# Side-chain swaps in a nanobody against a DUF4258 protein

The target is a bacterial DUF4258 domain-containing protein.

Target sequence: MLDVVFIWNEEPGGNVEHIADNNLYPEDIECAYETALRFGISRSSGRQIFYGQAGDDSEILVVYEELDATTWYVVTAYRVGEEG

Starting nanobody, numbered sequentially along the chain: QVQLVESGGGLVQAGGSLRLSCAASGRTSNINAMGWFRQAPGKEREIVGAIARVRGKTYYADSVRGRVTISRDYAQNTVYLQMNSLKPEDTAVYYCAAAQYVELTSSGLRVEYDYWGQGTQVTVSS

Structure prediction before any mutation:
Amino acid sequence: MLDVVFIWNEEPGGNVEHIADNNLYPEDIECAYETALRFGISRSSGRQIFYGQAGDDSEILVVYEELDATTWYVVTAYRVGEEG
Amino acid sequence: QVQLVESGGGLVQAGGSLRLSCAASGRTSNINAMGWFRQAPGKEREIVGAIARVRGKTYYADSVRGRVTISRDYAQNTVYLQMNSLKPEDTAVYYCAAAQYVELTSSGLRVEYDYWGQGTQVTVSS
Repeated sequence: MLDVVFIWNEEPGGNVEHIADNNLYPEDIECAYETALRFGISRSSGRQIFYGQAGDDSEILVVYEELDATTWYVVTAYRVGEEG
Repeated sequence: QVQLVESGGGLVQAGGSLRLSCAASGRTSNINAMGWFRQAPGKEREIVGAIARVRGKTYYADSVRGRVTISRDYAQNTVYLQMNSLKPEDTAVYYCAAAQYVELTSSGLRVEYDYWGQGTQVTVSS
């Protein structure tokens, strides 16, 4: 089984700041991943996605990029029903 | 955008073993599950087993459980089907398939396969 490590960029313009615009934080993404069951490809962007539950049990969609098989960079994330 | 090529088929005696390979090329980052199917003459295509990209969860059909193992080489975008204790009824064309979407379930995997290979013949003599 592969364990995944998420890469978090806390600098201005980084992915931590980006998901914070949607009231999501690294711990929400990592919580969602631990029990995620649905993995796919976004039709609009062609990027990798998964669905999971944030810390408050809301369902979120996480858009990510694999830097390698076990190292993922979160591009964006948002609660289902709030996407653009 | 994804091409799948099977190899490793052939003629083998009953009780023997065979390892099939499926090499994926193209936009392989789009693949979240891969599976093996087979179709014997006069029969419907049936799943043999599948493997999810994430966490490596596997599923095996009851007819082959305990005799086959699916594994994946992420670096080479290749999935393998190791078949042991082969029987004449395992004779079929074996197909590799790949999917963009997967749902992990308690019983296995829920997958809708988007890409298919051309197949490789496996013949098990008695």

All structures and binding changes described here were computed by a model, and none was measured.

## Step 1: L104W

The CDR3 swap L104W was expected to hurt binding badly, so the starting design remained the baseline. Leucine had rested against target L37 and formed a backbone-to-backbone hydrogen bond with it. Tryptophan kept both interactions and added none. Its large double ring may have fitted poorly, but the contacts did not explain the loss.

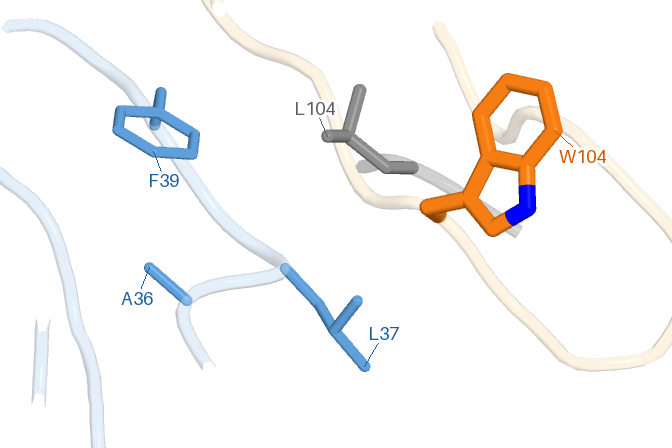
L104W near target A36, L37 and F39, with the old side chain gray, the new one orange and target residues blue. Each close-up shows one of several predicted models, with close polar atoms joined by dashes; the description keeps to bonds found in a majority of the models.

## Step 2: R55G, A99G, Y101F

Combining R55G in CDR2 with A99G and Y101F in CDR3 was predicted to strengthen binding, and this became the baseline. Arginine had hydrogen-bonded to the backbone of target Y33 and A36, whereas glycine only grazed target L2. Position 99 had no lasting contact either way, and F101 lay against target R38 as tyrosine had.

Binder N32 gained a hydrogen bond to the target G40 backbone, while binder S29 lost its backbone bond to target Q48. The glycines may have let the loops settle differently, but no single swap could be credited.

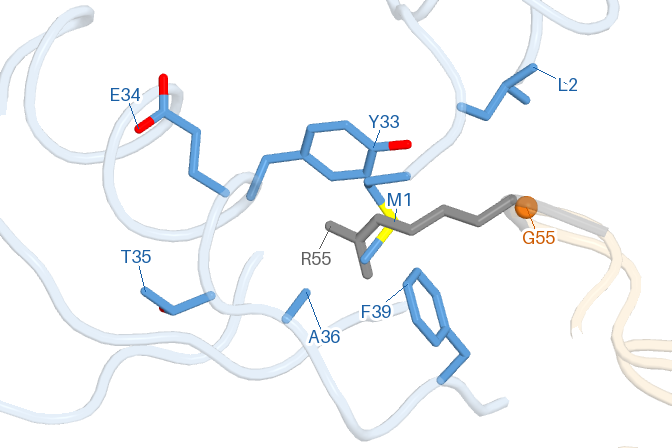
R55G near target M1, L2, Y33 and A36.

## Step 3: F101I, E103W, L104F

With F101I, E103W and L104F in CDR3, the design was far inferior by the score and was dropped. Binder F101 and E103 had both leaned on target R38, with L104 on target L37. The variant could not be placed reliably, so its contacts were unknown. Removing an aromatic ring and a negative charge from beside an arginine was one plausible cause.

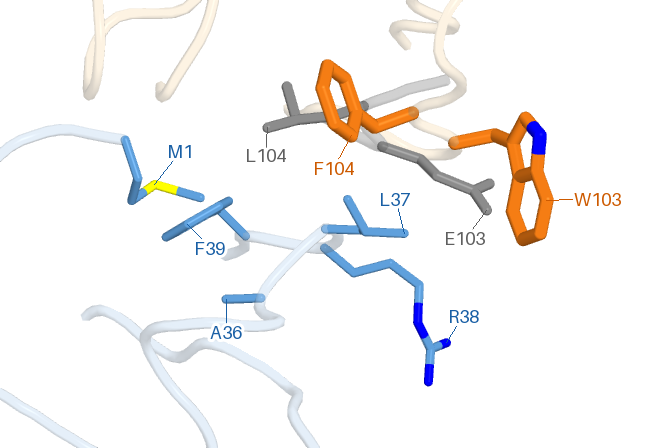
E103W and L104F, laid onto the earlier design's pose, near target L37, R38 and F39.

## Step 4: N32F

N32F, in CDR1, was expected to give a stronger binder and was carried forward. Asparagine had touched target F39 and hydrogen-bonded to the G40 backbone. Phenylalanine gave up that bond but spread across target F39, G40, I41 and Q48. Because glycine has no side chain, G40 probably left a shallow space that suited a flat ring.

Binder S29 also recovered its bond to target Q48, binder Q100 gained a backbone-to-backbone bond with target I41, and binder F101 reached target F39.

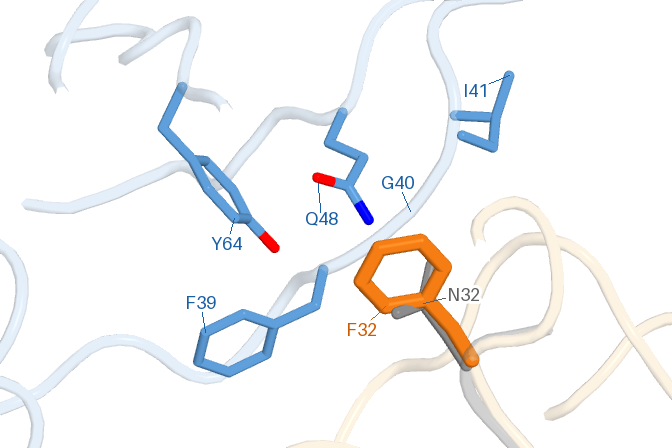
N32F near target F39, G40, I41, Q48 and Y64.

## Step 5: Q100N

The CDR3 swap Q100N left predicted binding about the same, and the baseline kept glutamine. Both residues sat against target I41 and paired with its backbone. A main-chain hydrogen bond does not use the side-chain amide, which may be why shortening the side chain mattered so little.

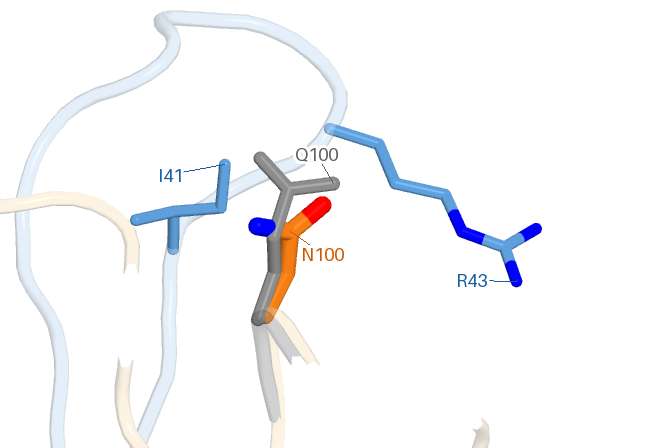
Q100N near target I41 and R43.

## Step 6: Q100E, V102I, E103T

Q100E, V102I and E103T, all in CDR3, were predicted to weaken binding greatly and were discarded. E100 kept the backbone bond to target I41 but moved its side-chain contact to target R43, forming a salt bridge. I102 preserved valine's packing and backbone bond with target F39. T103 only brushed target L37 and R38, where glutamate had lain firmly against R38.

Binder F101 and L104 picked up target I49 and F39, respectively. However, binder S29, N30 and R53 lost their links to target Q48, I41 and E66. The new salt bridge apparently could not offset the losses elsewhere.

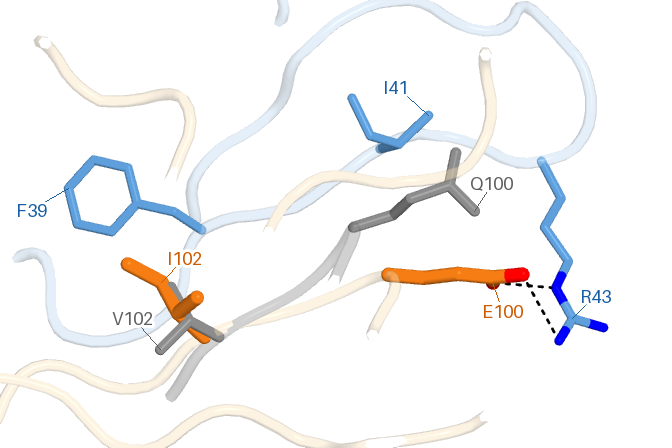
Q100E and V102I near target F39, I41 and R43.

## Step 7: G55L

G55L, in CDR2, was expected to make a much weaker binder, and the baseline stood. Leucine settled against target M1 and L2, which glycine had scarcely reached, and binder L104 gained contact with target F39. Meanwhile, binder S29, N30 and V54 lost their interactions with target Q48, I41 and Y33. Engaging the target's N-terminus in this way may have shifted the nanobody off more useful contacts.

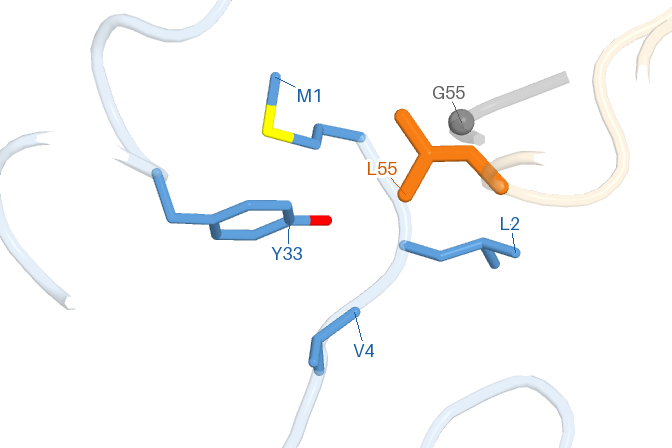
G55L near target M1, L2, V4 and Y33.

## Step 8: V54S, V102T, L104M

V54S in CDR2, together with V102T and L104M in CDR3, was expected to hurt severely and was not kept. Binder V54 had nestled among target Y33, F39 and W72, with binder V102 on target F39 and L104 on target L37. No dependable binding arrangement emerged for the variant. Hydroxyl groups are costly to bury without partners, so making both valines polar was a likely problem, although neither swap was tested alone.

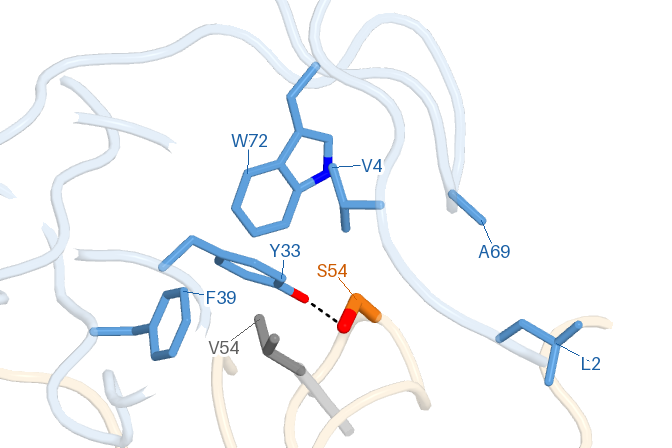
V54S near target Y33, F39 and W72.

## Step 9: R53K, V54L, D114I

The design carrying R53K and V54L in CDR2 and D114I in CDR3 was inferior by the score, so it was set aside. Lysine maintained arginine's salt bridge with target E66. Leucine still met target F39 and W72 but lost Y33, while position 114 made no sustained contact before or after. Valine's compact shape may have suited the aromatic cluster better, though the other swaps could also have contributed.

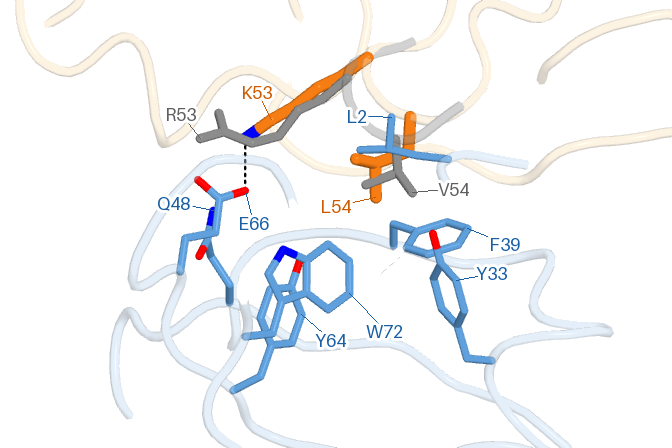
V54L and R53K near target Y33, F39, E66 and W72.

## Step 10: N30D, G55A, L104W

N30D in CDR1, G55A in CDR2 and L104W in CDR3 were predicted to weaken binding sharply, leaving the baseline unchanged. Previously, binder N30 had rested on target I41, G55 had skimmed target M1 and L2, and L104 had held target L37. The variant's placement was too uncertain to assign contacts. L104W was a suspect after step 1, and a charge beside nonpolar I41 may have added to the cost.

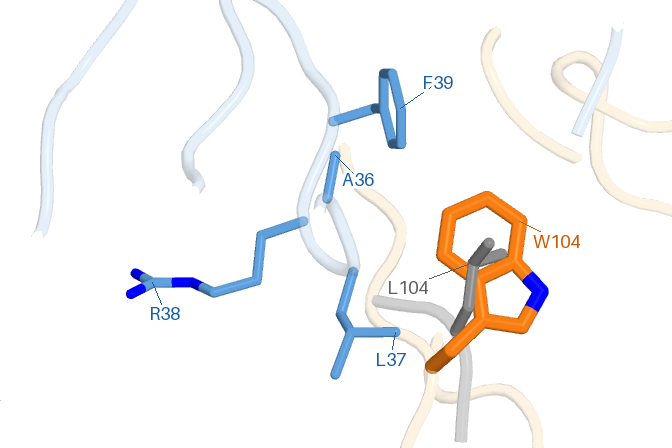
L104W near target A36, L37, R38 and F39.

## Step 11: F32Y, R53N, V102R

F32Y in CDR1, R53N in CDR2 and V102R in CDR3 gave what was expected to be a far weaker binder, and none was retained. Again the model found no trustworthy arrangement. The swaps added a hydroxyl to the ring covering target F39 through I41, removed the charge paired with target E66, and replaced the valine on target F39 with a long, charged side chain. Any of these could have been disruptive.

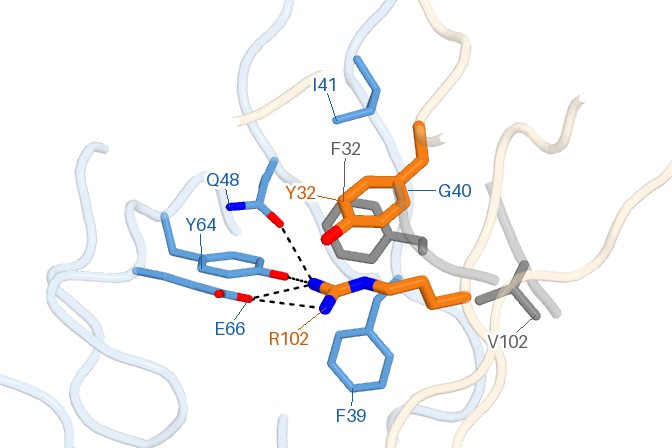
V102R and F32Y near target F39, G40, I41 and Q48.

## Step 12: G55R, Q100E, F101Y

G55R in CDR2, with Q100E and F101Y in CDR3, was expected to hurt, and the baseline was kept. Unlike glycine, the restored arginine packed against target M1 and hydrogen-bonded to the backbone of Y33, E34 and A36. E100 retained glutamine's interactions with target I41, without the salt bridge of step 6.

Binder F101 had covered target R38, F39, G40 and Y51, but tyrosine reached only R38 and F39. Its hydroxyl may have kept the ring from seating fully, although this step did not isolate that effect.

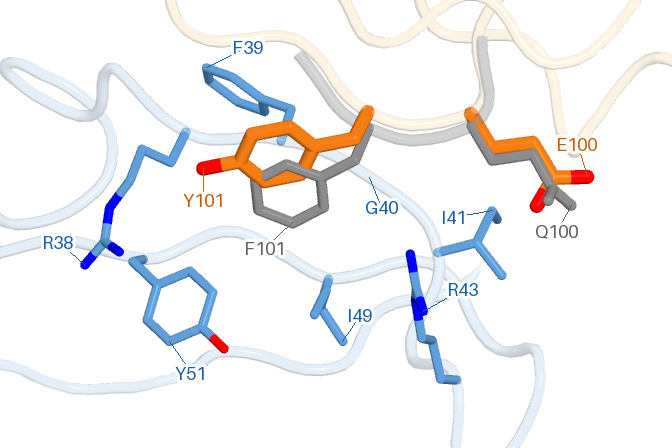
F101Y and Q100E near target R38, F39, G40, I41 and Y51.

## Step 13: L104F

By the score, the CDR3 swap L104F was level with the baseline, which kept leucine. Phenylalanine preserved the packing and backbone bond with target L37 and also reached target M1 and F39, without any predicted benefit. This position therefore tolerated an aromatic ring, suggesting that tryptophan's difficulty lay in its particular size or shape. L104F alone was also unlikely to explain step 3.

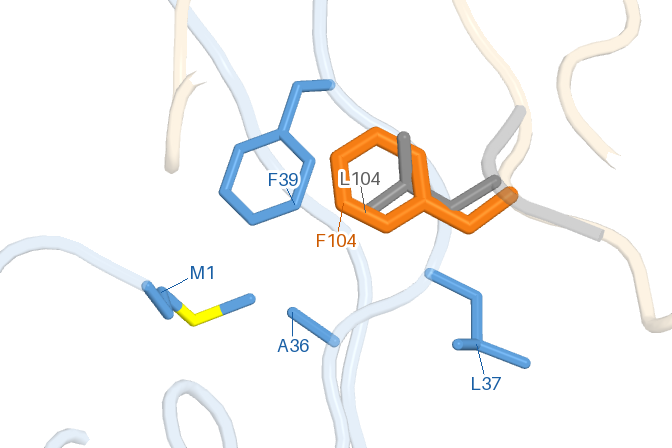
L104F near target M1, A36, L37 and F39.

## Step 14: F32N, Q100F, F101Y

Making F32N in CDR1 alongside Q100F and F101Y in CDR3 was predicted to weaken binding considerably, so the variant was dropped. N32 hydrogen-bonded to target Q48 and the G40 backbone, but its packing shrank to F39. F100 still touched target I41 but lost glutamine's backbone bond, and Y101 retreated to target R38. In line with step 4, polar contacts seemed a poor substitute for broad coverage of this strand.

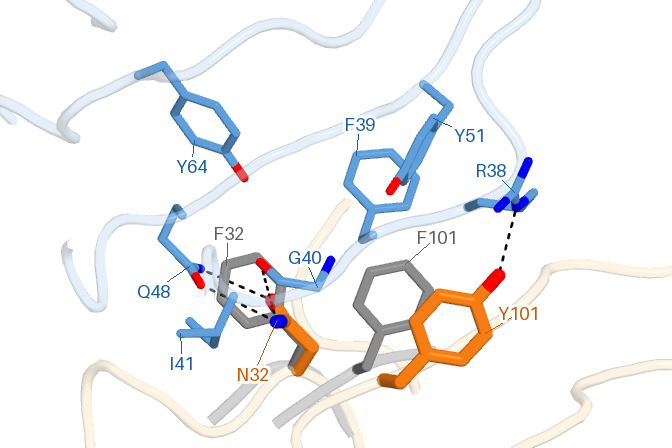
F32N and F101Y near target R38, F39, G40, I41, Q48 and Y51.

## Step 15: S29K, N30S, Q100N

S29K and N30S in CDR1, plus Q100N in CDR3, were expected to help, and the variant became the baseline. K29 kept serine's backbone bond to target Q48 and added a hydrogen bond to the target E66 backbone, presumably through lysine's longer reach. S30 and N100 preserved their predecessors' interactions with target I41. Since Q100N alone had been neutral, the CDR1 swaps were the likelier source of the gain, but they were not separated.

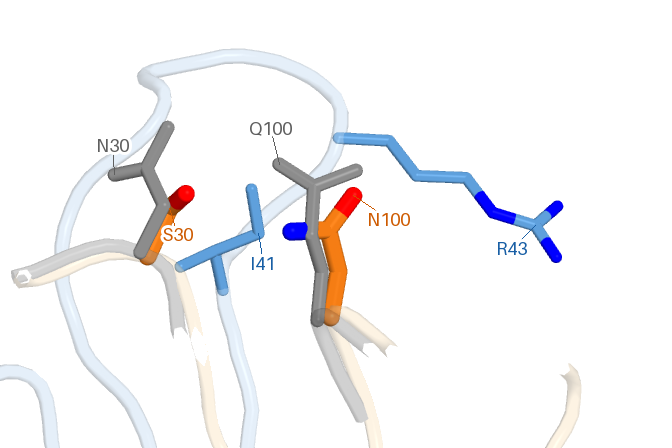
Q100N and N30S near target I41 and R43.

## Step 16: R27I, V54A, L104Y

R27I in CDR1, V54A in CDR2 and L104Y in CDR3 produced a design far inferior by the score, and it was not adopted. Position 27 lost its faint contact with target G46. Y104 kept leucine's interactions with target L37 and added F39. Alanine at 54 retained target F39 but lost Y33 and W72. Leaving that aromatic cluster underfilled was a plausible cause, though an unconfirmed one.

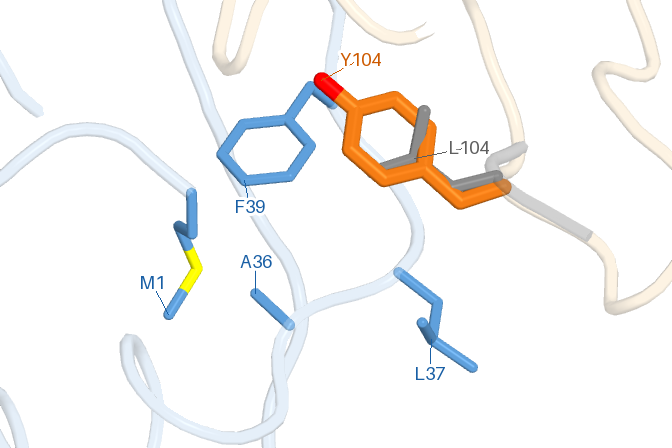
L104Y near target M1, A36, L37 and F39.

## Step 17: G55V, F101Q, L104I

G55V in CDR2, with F101Q and L104I in CDR3, was predicted to make little difference, so the baseline stayed. Where glycine had grazed target L2, valine paired with the M1 backbone and lay against M1 and F39. Q101 surrendered phenylalanine's broad coverage, only brushing target F39 and G40, while I104 behaved like leucine.

Binder V54 gained a backbone bond with target L2, framework Y74 also reached L2, and binder K29 packed against target E66. Binder N100 lost its packing on target I41. Gains and losses may have cancelled, and step 7 evidently had not ruled out every side chain at 55.

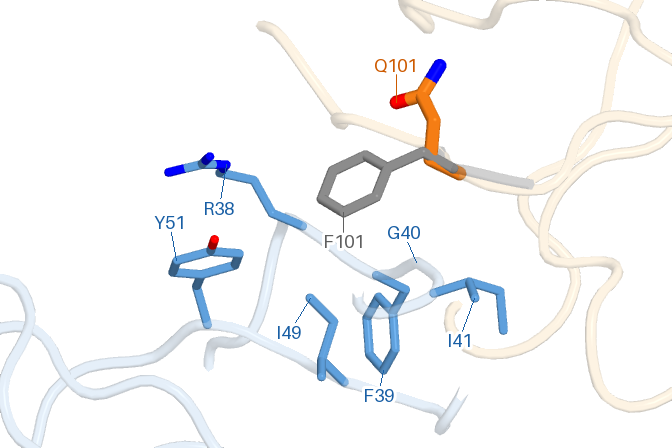
F101Q near target R38, F39, G40 and Y51.

## The resulting design

The best design overall was that of step 15, carrying S29K, N30S, N32F, R55G, A99G, Q100N and Y101F. It was expected to be a much stronger binder than the starting nanobody, and its interface was modelled with confidence.

Final sequence: QVQLVESGGGLVQAGGSLRLSCAASGRTKSIFAMGWFRQAPGKEREIVGAIARVGGKTYYADSVRGRVTISRDYAQNTVYLQMNSLKPEDTAVYYCAAGNFVELTSSGLRVEYDYWGQGTQVTVSS

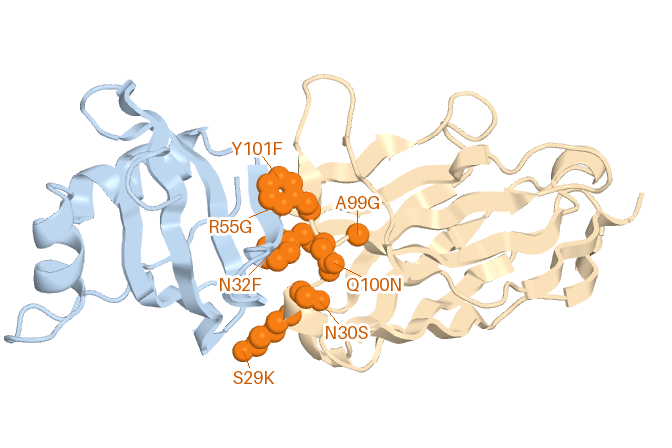
The whole final complex, with the target pale blue, the binder pale orange and side chains that differ from the start as orange spheres.

## What this target wants from a binder

The predictions favored a binder that followed target L37 through I41, pairing the backbones of binder positions 104, 102 and 100 with target L37, F39 and I41. Phenylalanine at binder 32, covering target F39, G40, I41, Q48 and Y64, was the only swap predicted to help on its own. Phenylalanine also suited binder 101, over target R38 through G40 and Y51, although a variant with glutamine there held level alongside other changes.

With evidence drawn mostly from combined swaps, the predictions also favored valine at binder 54 among target Y33, F39 and W72, a nonpolar residue at 102, and glutamate at 103 against target R38. Around target E66, the best design offered a positive charge at binder 53 and hydrogen bonds from K29 and framework Y74. Binder 100 accepted glutamine or asparagine, and 104 accepted leucine or phenylalanine.

The clearest choices to avoid were tryptophan at binder 104 and leucine at 55, where glycine sufficed. More tentatively, the predictions disfavored shrinking V54, making either V54 or V102 polar, and returning to tyrosine at 101. Extra contacts were often not expected to help when they came at the expense of existing ones.